User: The target is the DNA-directed RNA polymerase subunit omega from Dictyoglomus.

Target sequence: MKEVNIDTLISKIPNKYVLTVVISKRARQLFEELKFLKTIARDPLILAMEEIAQEKIAYGEGDDLED

Starting binder: MSEKDEENKELEKRAIKEFADDMSEPLKDDPELSKEESKRIADLMIELLYELFPEPEEQKLINEFREEMKKIVEEKKQ

This is the structural model for those sequences.
Amino acid sequence: MKEVNIDTLISKIPNKYVLTVVISKRARQLFEELKFLKTIARDPLILAMEEIAQEKIAYGEGDDLED
Amino acid sequence: MSEKDEENKELEKRAIKEFADDMSEPLKDDPELSKEESKRIADLMIELLYELFPEPEEQKLINEFREEMKKIVEEKKQ
Repeated sequence: MKEVNIDTLISKIPNKYVLTVVISKRARQLFEELKFLKTIARDPLILAMEEIAQEKIAYGEGDDLED
Repeated sequence: MSEKDEENKELEKRAIKEFADDMSEPLKDDPELSKEESKRIADLMIELLYELFPEPEEQKLINEFREEMKKIVEEKKQ
């Protein structure tokens, strides 16, 4: 974890199961999106974790994304 | 609390497996990912799991997925 502090992630989503699922779900979305930009795999996992740490993906993110 | 702890352990083991399965699909199936990129992503995902799930039973499961990830990366075409 060079760029993201796990303690910060836990502070945002205190349940490890939920945190893990949110990270993987977002990382999968980023995998698909970044392929179109040929910026491939610029660590979609890191990007997902950064979004959680910055509160861009609180658990309700999906509601906003549909717009 | 003890019963809650047992349920949490099972949920955490399930989370590890689901995370590994969820992330292994793009590593395995994405032709745009090179072997080197796939290895870097696999290493990062394993590092994350070790940090989130430090218990010995969880680490044994993560070790199994680490070996599986090595096979997936090795089997990838370049």

However plausible, the structures and binding effects discussed here are predictions, not measurements. Is E18Q+L52A harmful or helpful?

Reply: Very harmful, by prediction. In the starting binder, Glu18 hydrogen-bonds to target Tyr17 and Leu52 rests against target Ile10. The mutant cannot be placed reliably, so its contacts are unknown, though alanine may be too small for that hydrophobic patch. The starting design remains the reference.

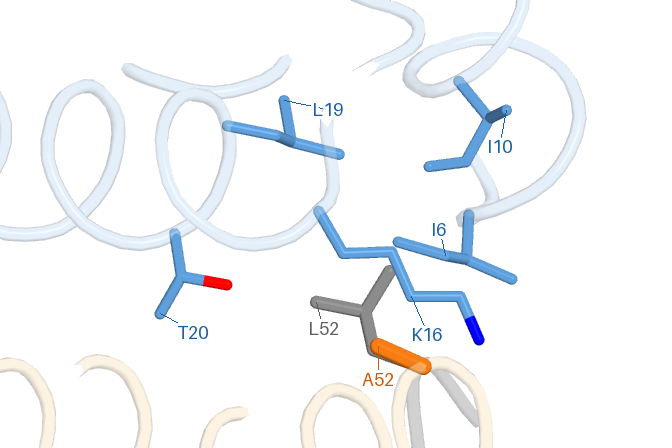
L52A near target Ile6, Ile10 and Lys16, with the old side chain gray, the new one orange and target residues blue. Here and below, any dashes link polar atoms that lie close in one sampled model; the text counts only contacts that most of the models share.

User: Would you expect R40H+M45N+E47R+L52W to help this binder engage the target?

Reply: No, predicted engagement is about the same, so the reference stays. Trp52 trades target Ile10 for Ile6, Ile23 and Met49, suggesting room for a large ring. Possibly offsetting this, His40 turns a salt bridge with target Asp43 into a hydrogen bond, and Arg47 leaves target Met1. Residue 45 remains peripheral.

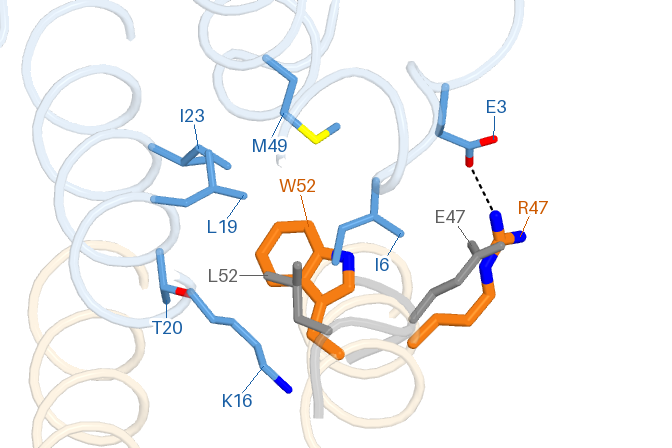
L52W and E47R near target Glu3, Ile6, Ile23 and Met49.

User: Does F19Y+D22Y+P26M+L48R improve binding, or is it a liability?

Reply: It's a major predicted liability, with no dependable bound structure. Four contacting residues change together: Phe19 and Asp22 against target Ser24, Pro26 against target Phe31, and Leu48 among target Met1, Ile23 and Met49. Added bulk or buried charge could be responsible.

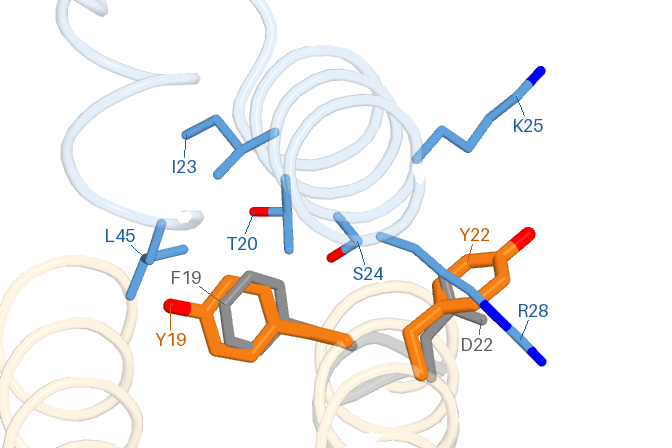
F19Y and D22Y near target Thr20, Ser24 and Arg28.

User: Quick check on E32Y+I41M+L44A+L52F: gain, loss, or wash?

Reply: A computed wash, so it isn't kept. Tyr32 reaches target Lys35 and Lys38, Met41 adds target Pro44, and Phe52 exchanges target Ile10 for Ile6, Leu19 and Ile23. Ala44, however, gives up leucine's packing against target Met1, Leu45 and Ile46, perhaps cancelling those additions.

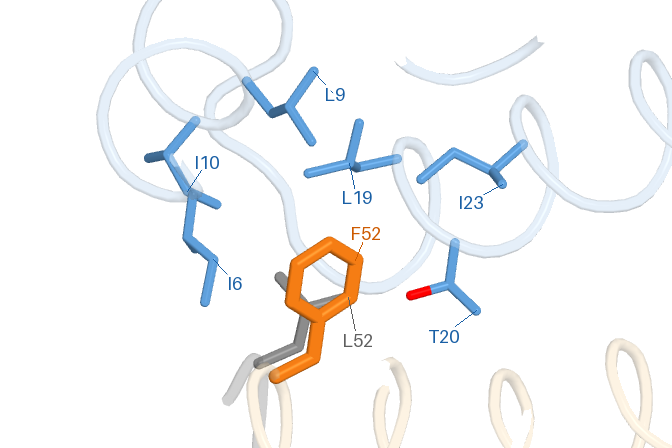
L52F among target Ile6, Leu19 and Ile23.

User: Should the D22N+M45A mutant bind worse than the reference?

Reply: No, it is predicted to bind better, and becomes the reference. Asn22 keeps the hydrogen bond to target Ser24, and a side-chain bond to target Arg28 replaces a backbone one. Binder Glu18 also gains a salt bridge with target Lys25. Residue 45 only grazes target Leu45 either way, so the amide seems the likelier contributor, though it isn't tested alone.

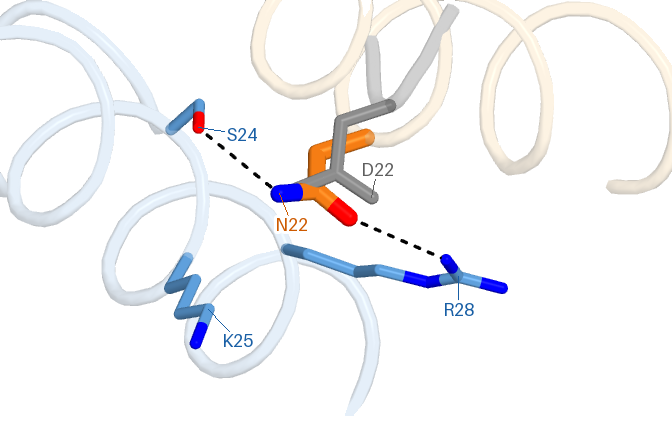
D22N beside target Ser24, Lys25 and Arg28.

User: Is N8E+E18I+D30T+I41L harmful or helpful?

Reply: Helpful, the predictions say, and all four join the reference. Thr30 settles against target Phe31 and Lys35, where aspartate only brushed the lysine. Ile18 keeps target Val21 but forfeits the salt bridge, Leu41 stays on target Phe31, and Glu8 has no stable partner. Extra nonpolar contact may explain the gain.

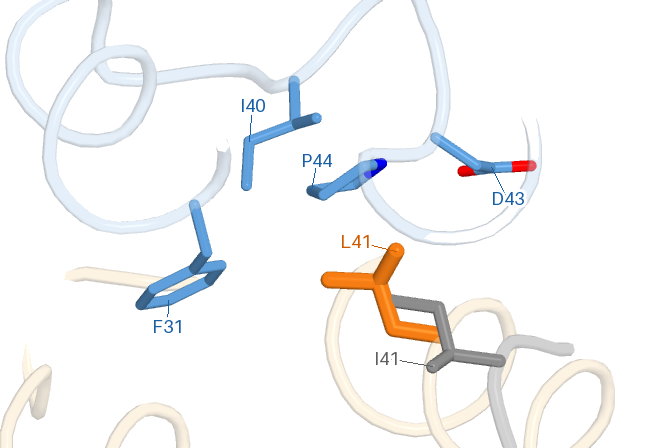
I41L near target Phe31, Asp43 and Pro44.

User: Would you expect M23L+P26G to help engagement?

Reply: No, it is expected to hinder it. Leu23 swaps target Ala27 for Phe31, while Gly26 loses most of proline's contact with target Arg28 and Phe31. Glycine offers no side chain to pack and may also loosen the helix.

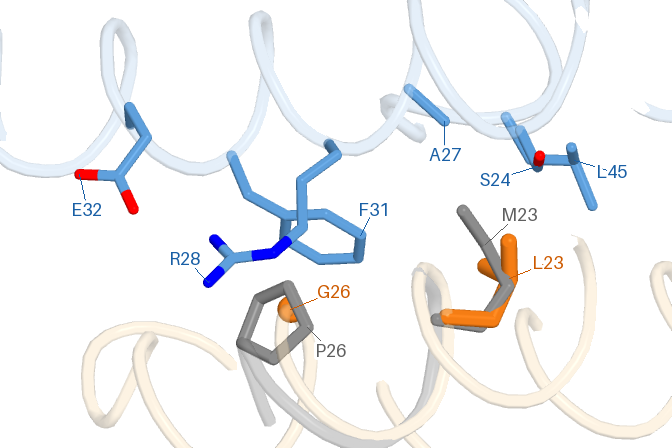
M23L and P26G facing target Ser24, Arg28 and Phe31.

User: Does R14L+L27K improve binding, or is it a liability?

Reply: It's a severe liability in the predictions, which find no convincing placement. Arg14 only skims target Tyr17 in the reference, whereas Leu27 lies against target Phe31. A charge beside that ring is a plausible but unproven cause.

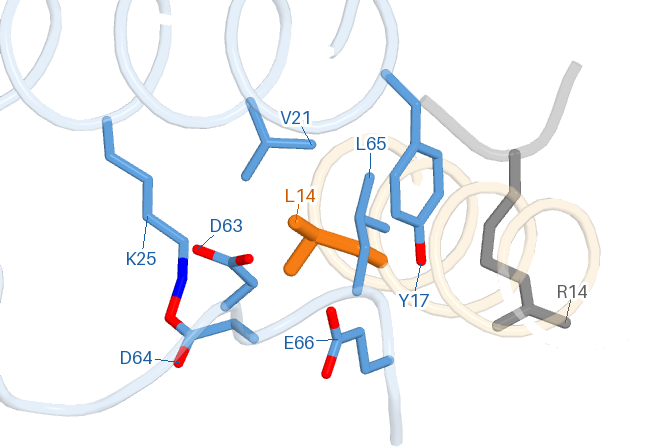
R14L overlaid on the earlier design's pose, near target Tyr17, Val21 and Glu66.

User: E10R+A15W: gain, loss, or wash?

Reply: A predicted gain, and both are carried forward. Arg10 forms a salt bridge with target Glu66, where glutamate had no partner. Trp15 loses alanine's contact with target Thr20 but offers target Tyr17 a broad aromatic face. Binder Glu8 and Leu11 also pick up target Val18. Either mutation could contribute.

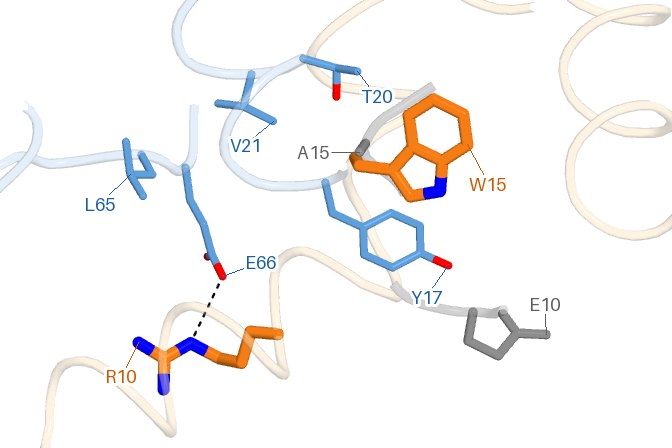
A15W and E10R near target Tyr17, Thr20 and Glu66.

User: Should D21S+N22I+E37R+E47F bind worse than the reference?

Reply: Yes, far worse as modelled, and the binder shifts position. Ile22 still lies against target Ser24 and Arg28, but its side chain cannot hydrogen-bond to them. Phe47 loses glutamate's bond to the target Met1 backbone. These losses seem to outweigh Arg37's new packing against target Phe31 and Ile40; residue 21 is marginal throughout.

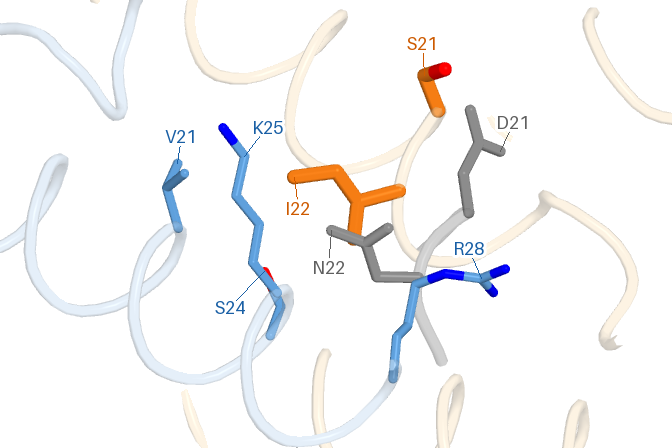
N22I and D21S near target Ser24, Lys25 and Arg28.

User: Is W15A+L41I harmful or helpful?

Reply: Strongly harmful, according to the predictions. Both restore starting residues. Ile41 still meets target Phe31, and Ala15 touches target Tyr17 and Thr20, but the binder's contacts with target Val18 disappear. Losing tryptophan's large surface is a reasonable explanation, although Ile41 may share the blame.

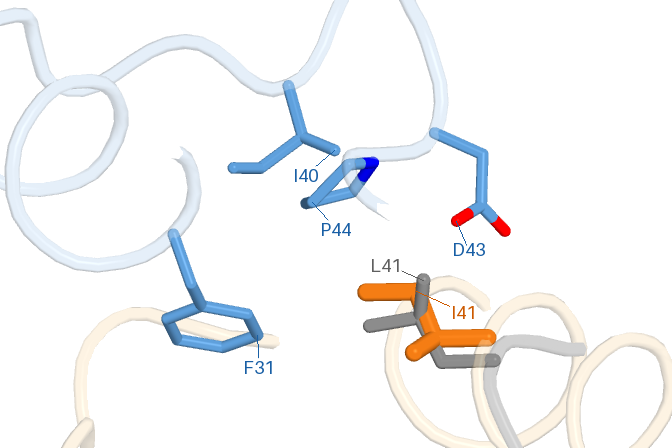
L41I beside target Phe31, Asp43 and Pro44.

User: Would you expect E12S+E47S to help the binder engage?

Reply: No, predicted engagement falls sharply. Ser12 scarcely reaches target Tyr17, which Glu12 leans on, and Ser47 loses both packing and a hydrogen bond at target Met1. Serine is probably too short for either role.

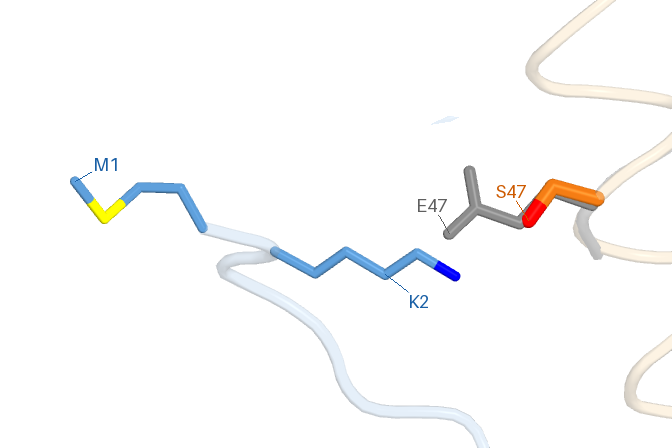
E47S near target Met1 and Lys2.

User: Does E25Q+E58I improve binding, or is it a liability?

Reply: It's a predicted liability. Gln25 still rests on target Arg28 but, being neutral, cannot keep the salt bridge. Ile58 cannot make glutamate's hydrogen bond to target Tyr17. Either missing polar link could matter.

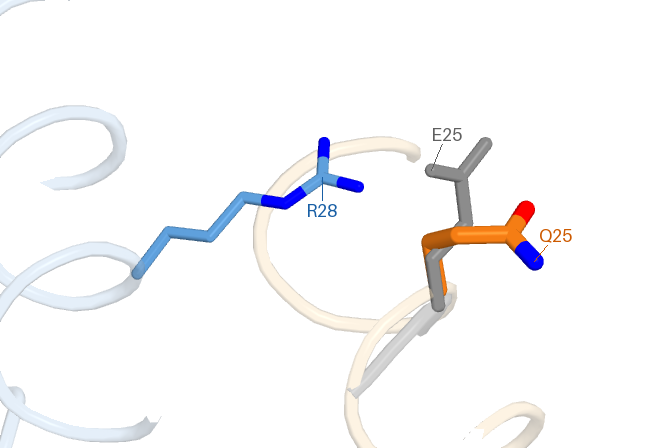
E25Q beside target Arg28.

User: Quick check on E51T+E58M: gain, loss, or wash?

Reply: A large computed loss. Thr51 touches target Ile6 instead of bonding to the backbone of target Met1, and Met58 drops the hydrogen bond to target Tyr17. The new packing appears a poor substitute for those bonds.

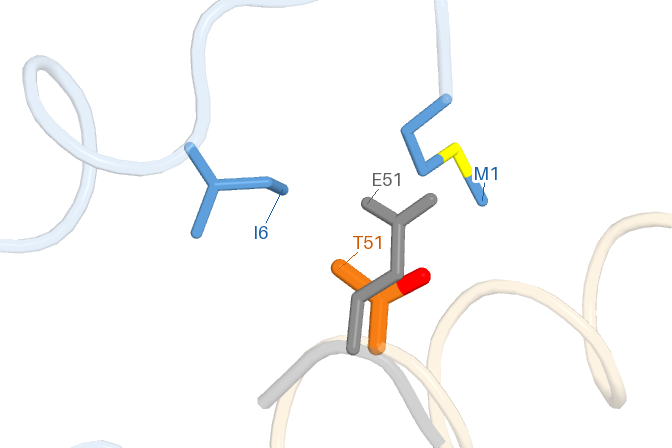
E51T near target Met1 and Ile6.

User: Should the E12R+W15L mutant bind worse than the reference?

Reply: Yes, it is expected to bind much worse. Both positions still contact target Tyr17, so their partners alone don't explain it. Contacts with target Val18 and Val21 vanish, hinting that the binder's first helix sits less snugly.

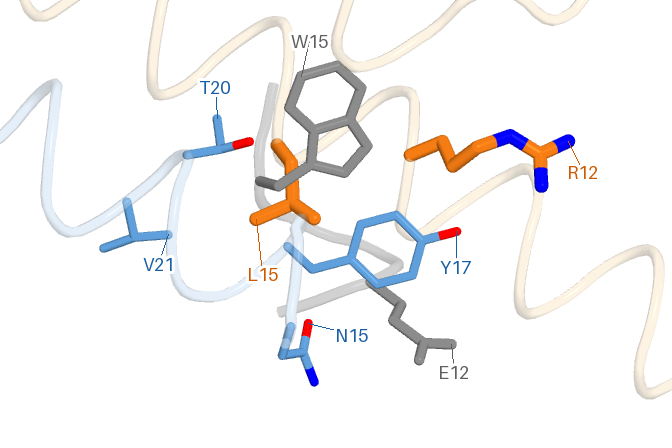
W15L and E12R near target Asn15, Tyr17 and Val21.

User: Is E7R+P26G+E47S+E58S harmful or helpful?

Reply: Very harmful as modelled, with the binder displaced. Arg7 removes a like-charge pairing with target Asp64 but loses the hold on target Leu65. Gly26 largely releases target Arg28 and Phe31, while Ser47 and Ser58 let go of target Met1 and Tyr17, respectively. The damage may be cumulative.

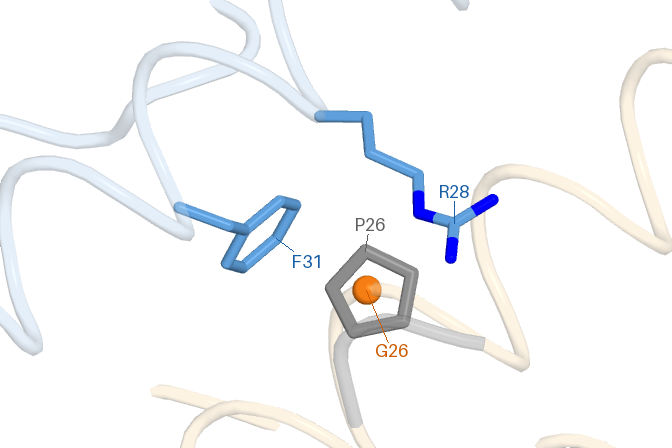
P26G facing target Arg28 and Phe31.

User: Would you expect L49F+E51D+E55A+E58R to help engagement?

Reply: No, it is predicted to hinder it greatly. Phe49 loses leucine's contact with target Thr20, Arg58 the bond to target Tyr17, and Ala55 a faint touch on target Lys16. Asp51 keeps its charge yet no longer bonds to target Met1, suggesting that glutamate's reach matters.

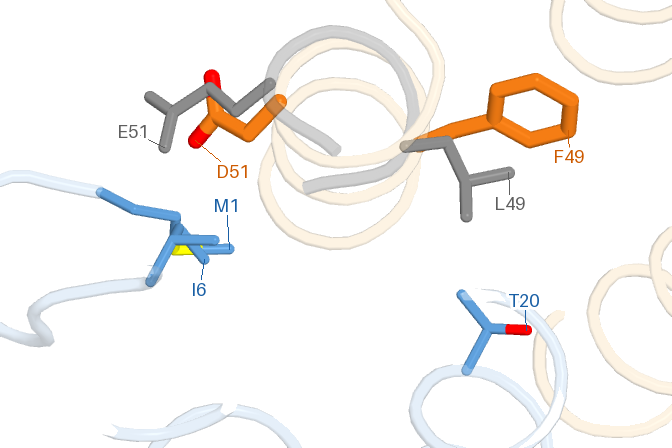
E51D and L49F near target Met1, Ile6 and Thr20.

User: Does K4W+E7D+W15T+L41Y improve binding, or is it a liability?

Reply: It's a liability, by prediction. Trp4 loses target Tyr59 and Asp7 loses target Leu65, while Thr15 offers target Tyr17 less surface than tryptophan. Tyr41 retains target Phe31 and Pro44, so the first helix seems the likelier source of trouble.

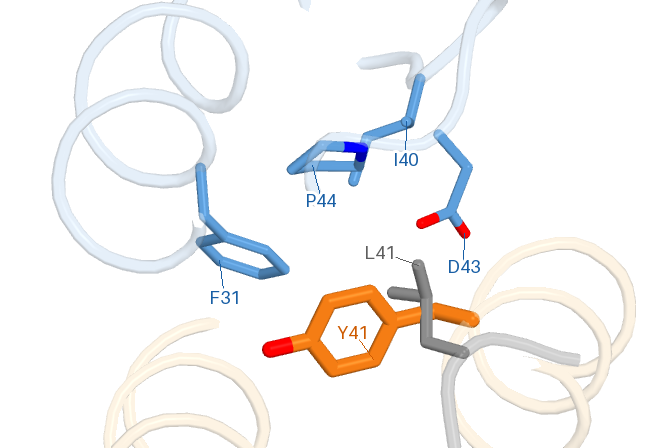
L41Y beside target Phe31 and Pro44.

User: R10Y+R40D+L41M+L48R: gain, loss, or wash?

Reply: A predicted loss. Tyr10 gives up the salt bridge with target Glu66. Arg48 finds polar partners in target Glu3 and the Val4 backbone, but abandons target Met1, Ile23 and Leu45, and neighbouring binder residues also lose contacts with that methionine. This looks like a poor exchange. Met41 keeps leucine's partners, and Asp40 hardly meets the target.

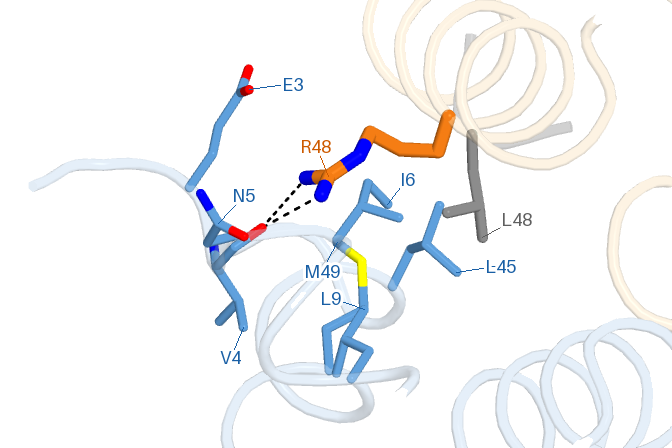
L48R near target Glu3, Val4, Ile6 and Met49.

User: Which design is best overall?

Reply: The one carrying N8E+E10R+A15W+E18I+D22N+D30T+I41L+M45A. It is predicted to bind far better than the start, with a confidently modelled interface.

Final sequence: MSEKDEEEKRLEKRWIKIFADNMSEPLKDTPELSKEESKRLADLAIELLYELFPEPEEQKLINEFREEMKKIVEEKKQ

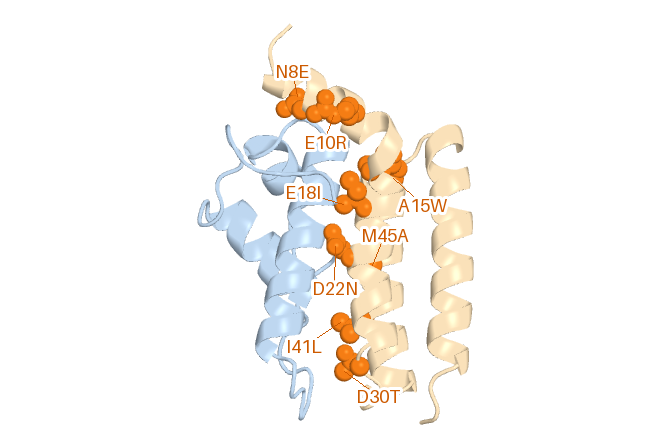
The final complex, with the target pale blue, the binder pale orange and side chains that differ from the start as orange spheres.

User: What does this target want from a binder?

Reply: Mutations always come in groups here, so individual roles are inferred. Along the binder's first helix, the predictions favor tryptophan at 15 against target Tyr17, arginine at 10 near target Glu66, and a compact hydrogen-bonding asparagine at 22 for target Ser24 and Arg28, with binder Glu25 supplying a countercharge.

They also favor nonpolar cover for two patches. Binder Pro26, Thr30, Leu33 and Leu41 surround target Phe31, while binder Leu44, Leu48 and Leu52 cover the surface around target Met1, Ile6 and Ile23. Position 52 appears to tolerate aromatic rings. Glutamates secure the edges, at 47 and 51 to the target Met1 backbone and at 58 to target Tyr17, although an early mutant replaces Glu47 without net cost, before that bond appears.

The predictions disfavor mutants that shrink Trp15, replace Pro26, put bulky hydrophobic residues at 22, introduce positive charge at 27 or 48, cut 52 to alanine, or remove the edge glutamates once their hydrogen bonds are in place.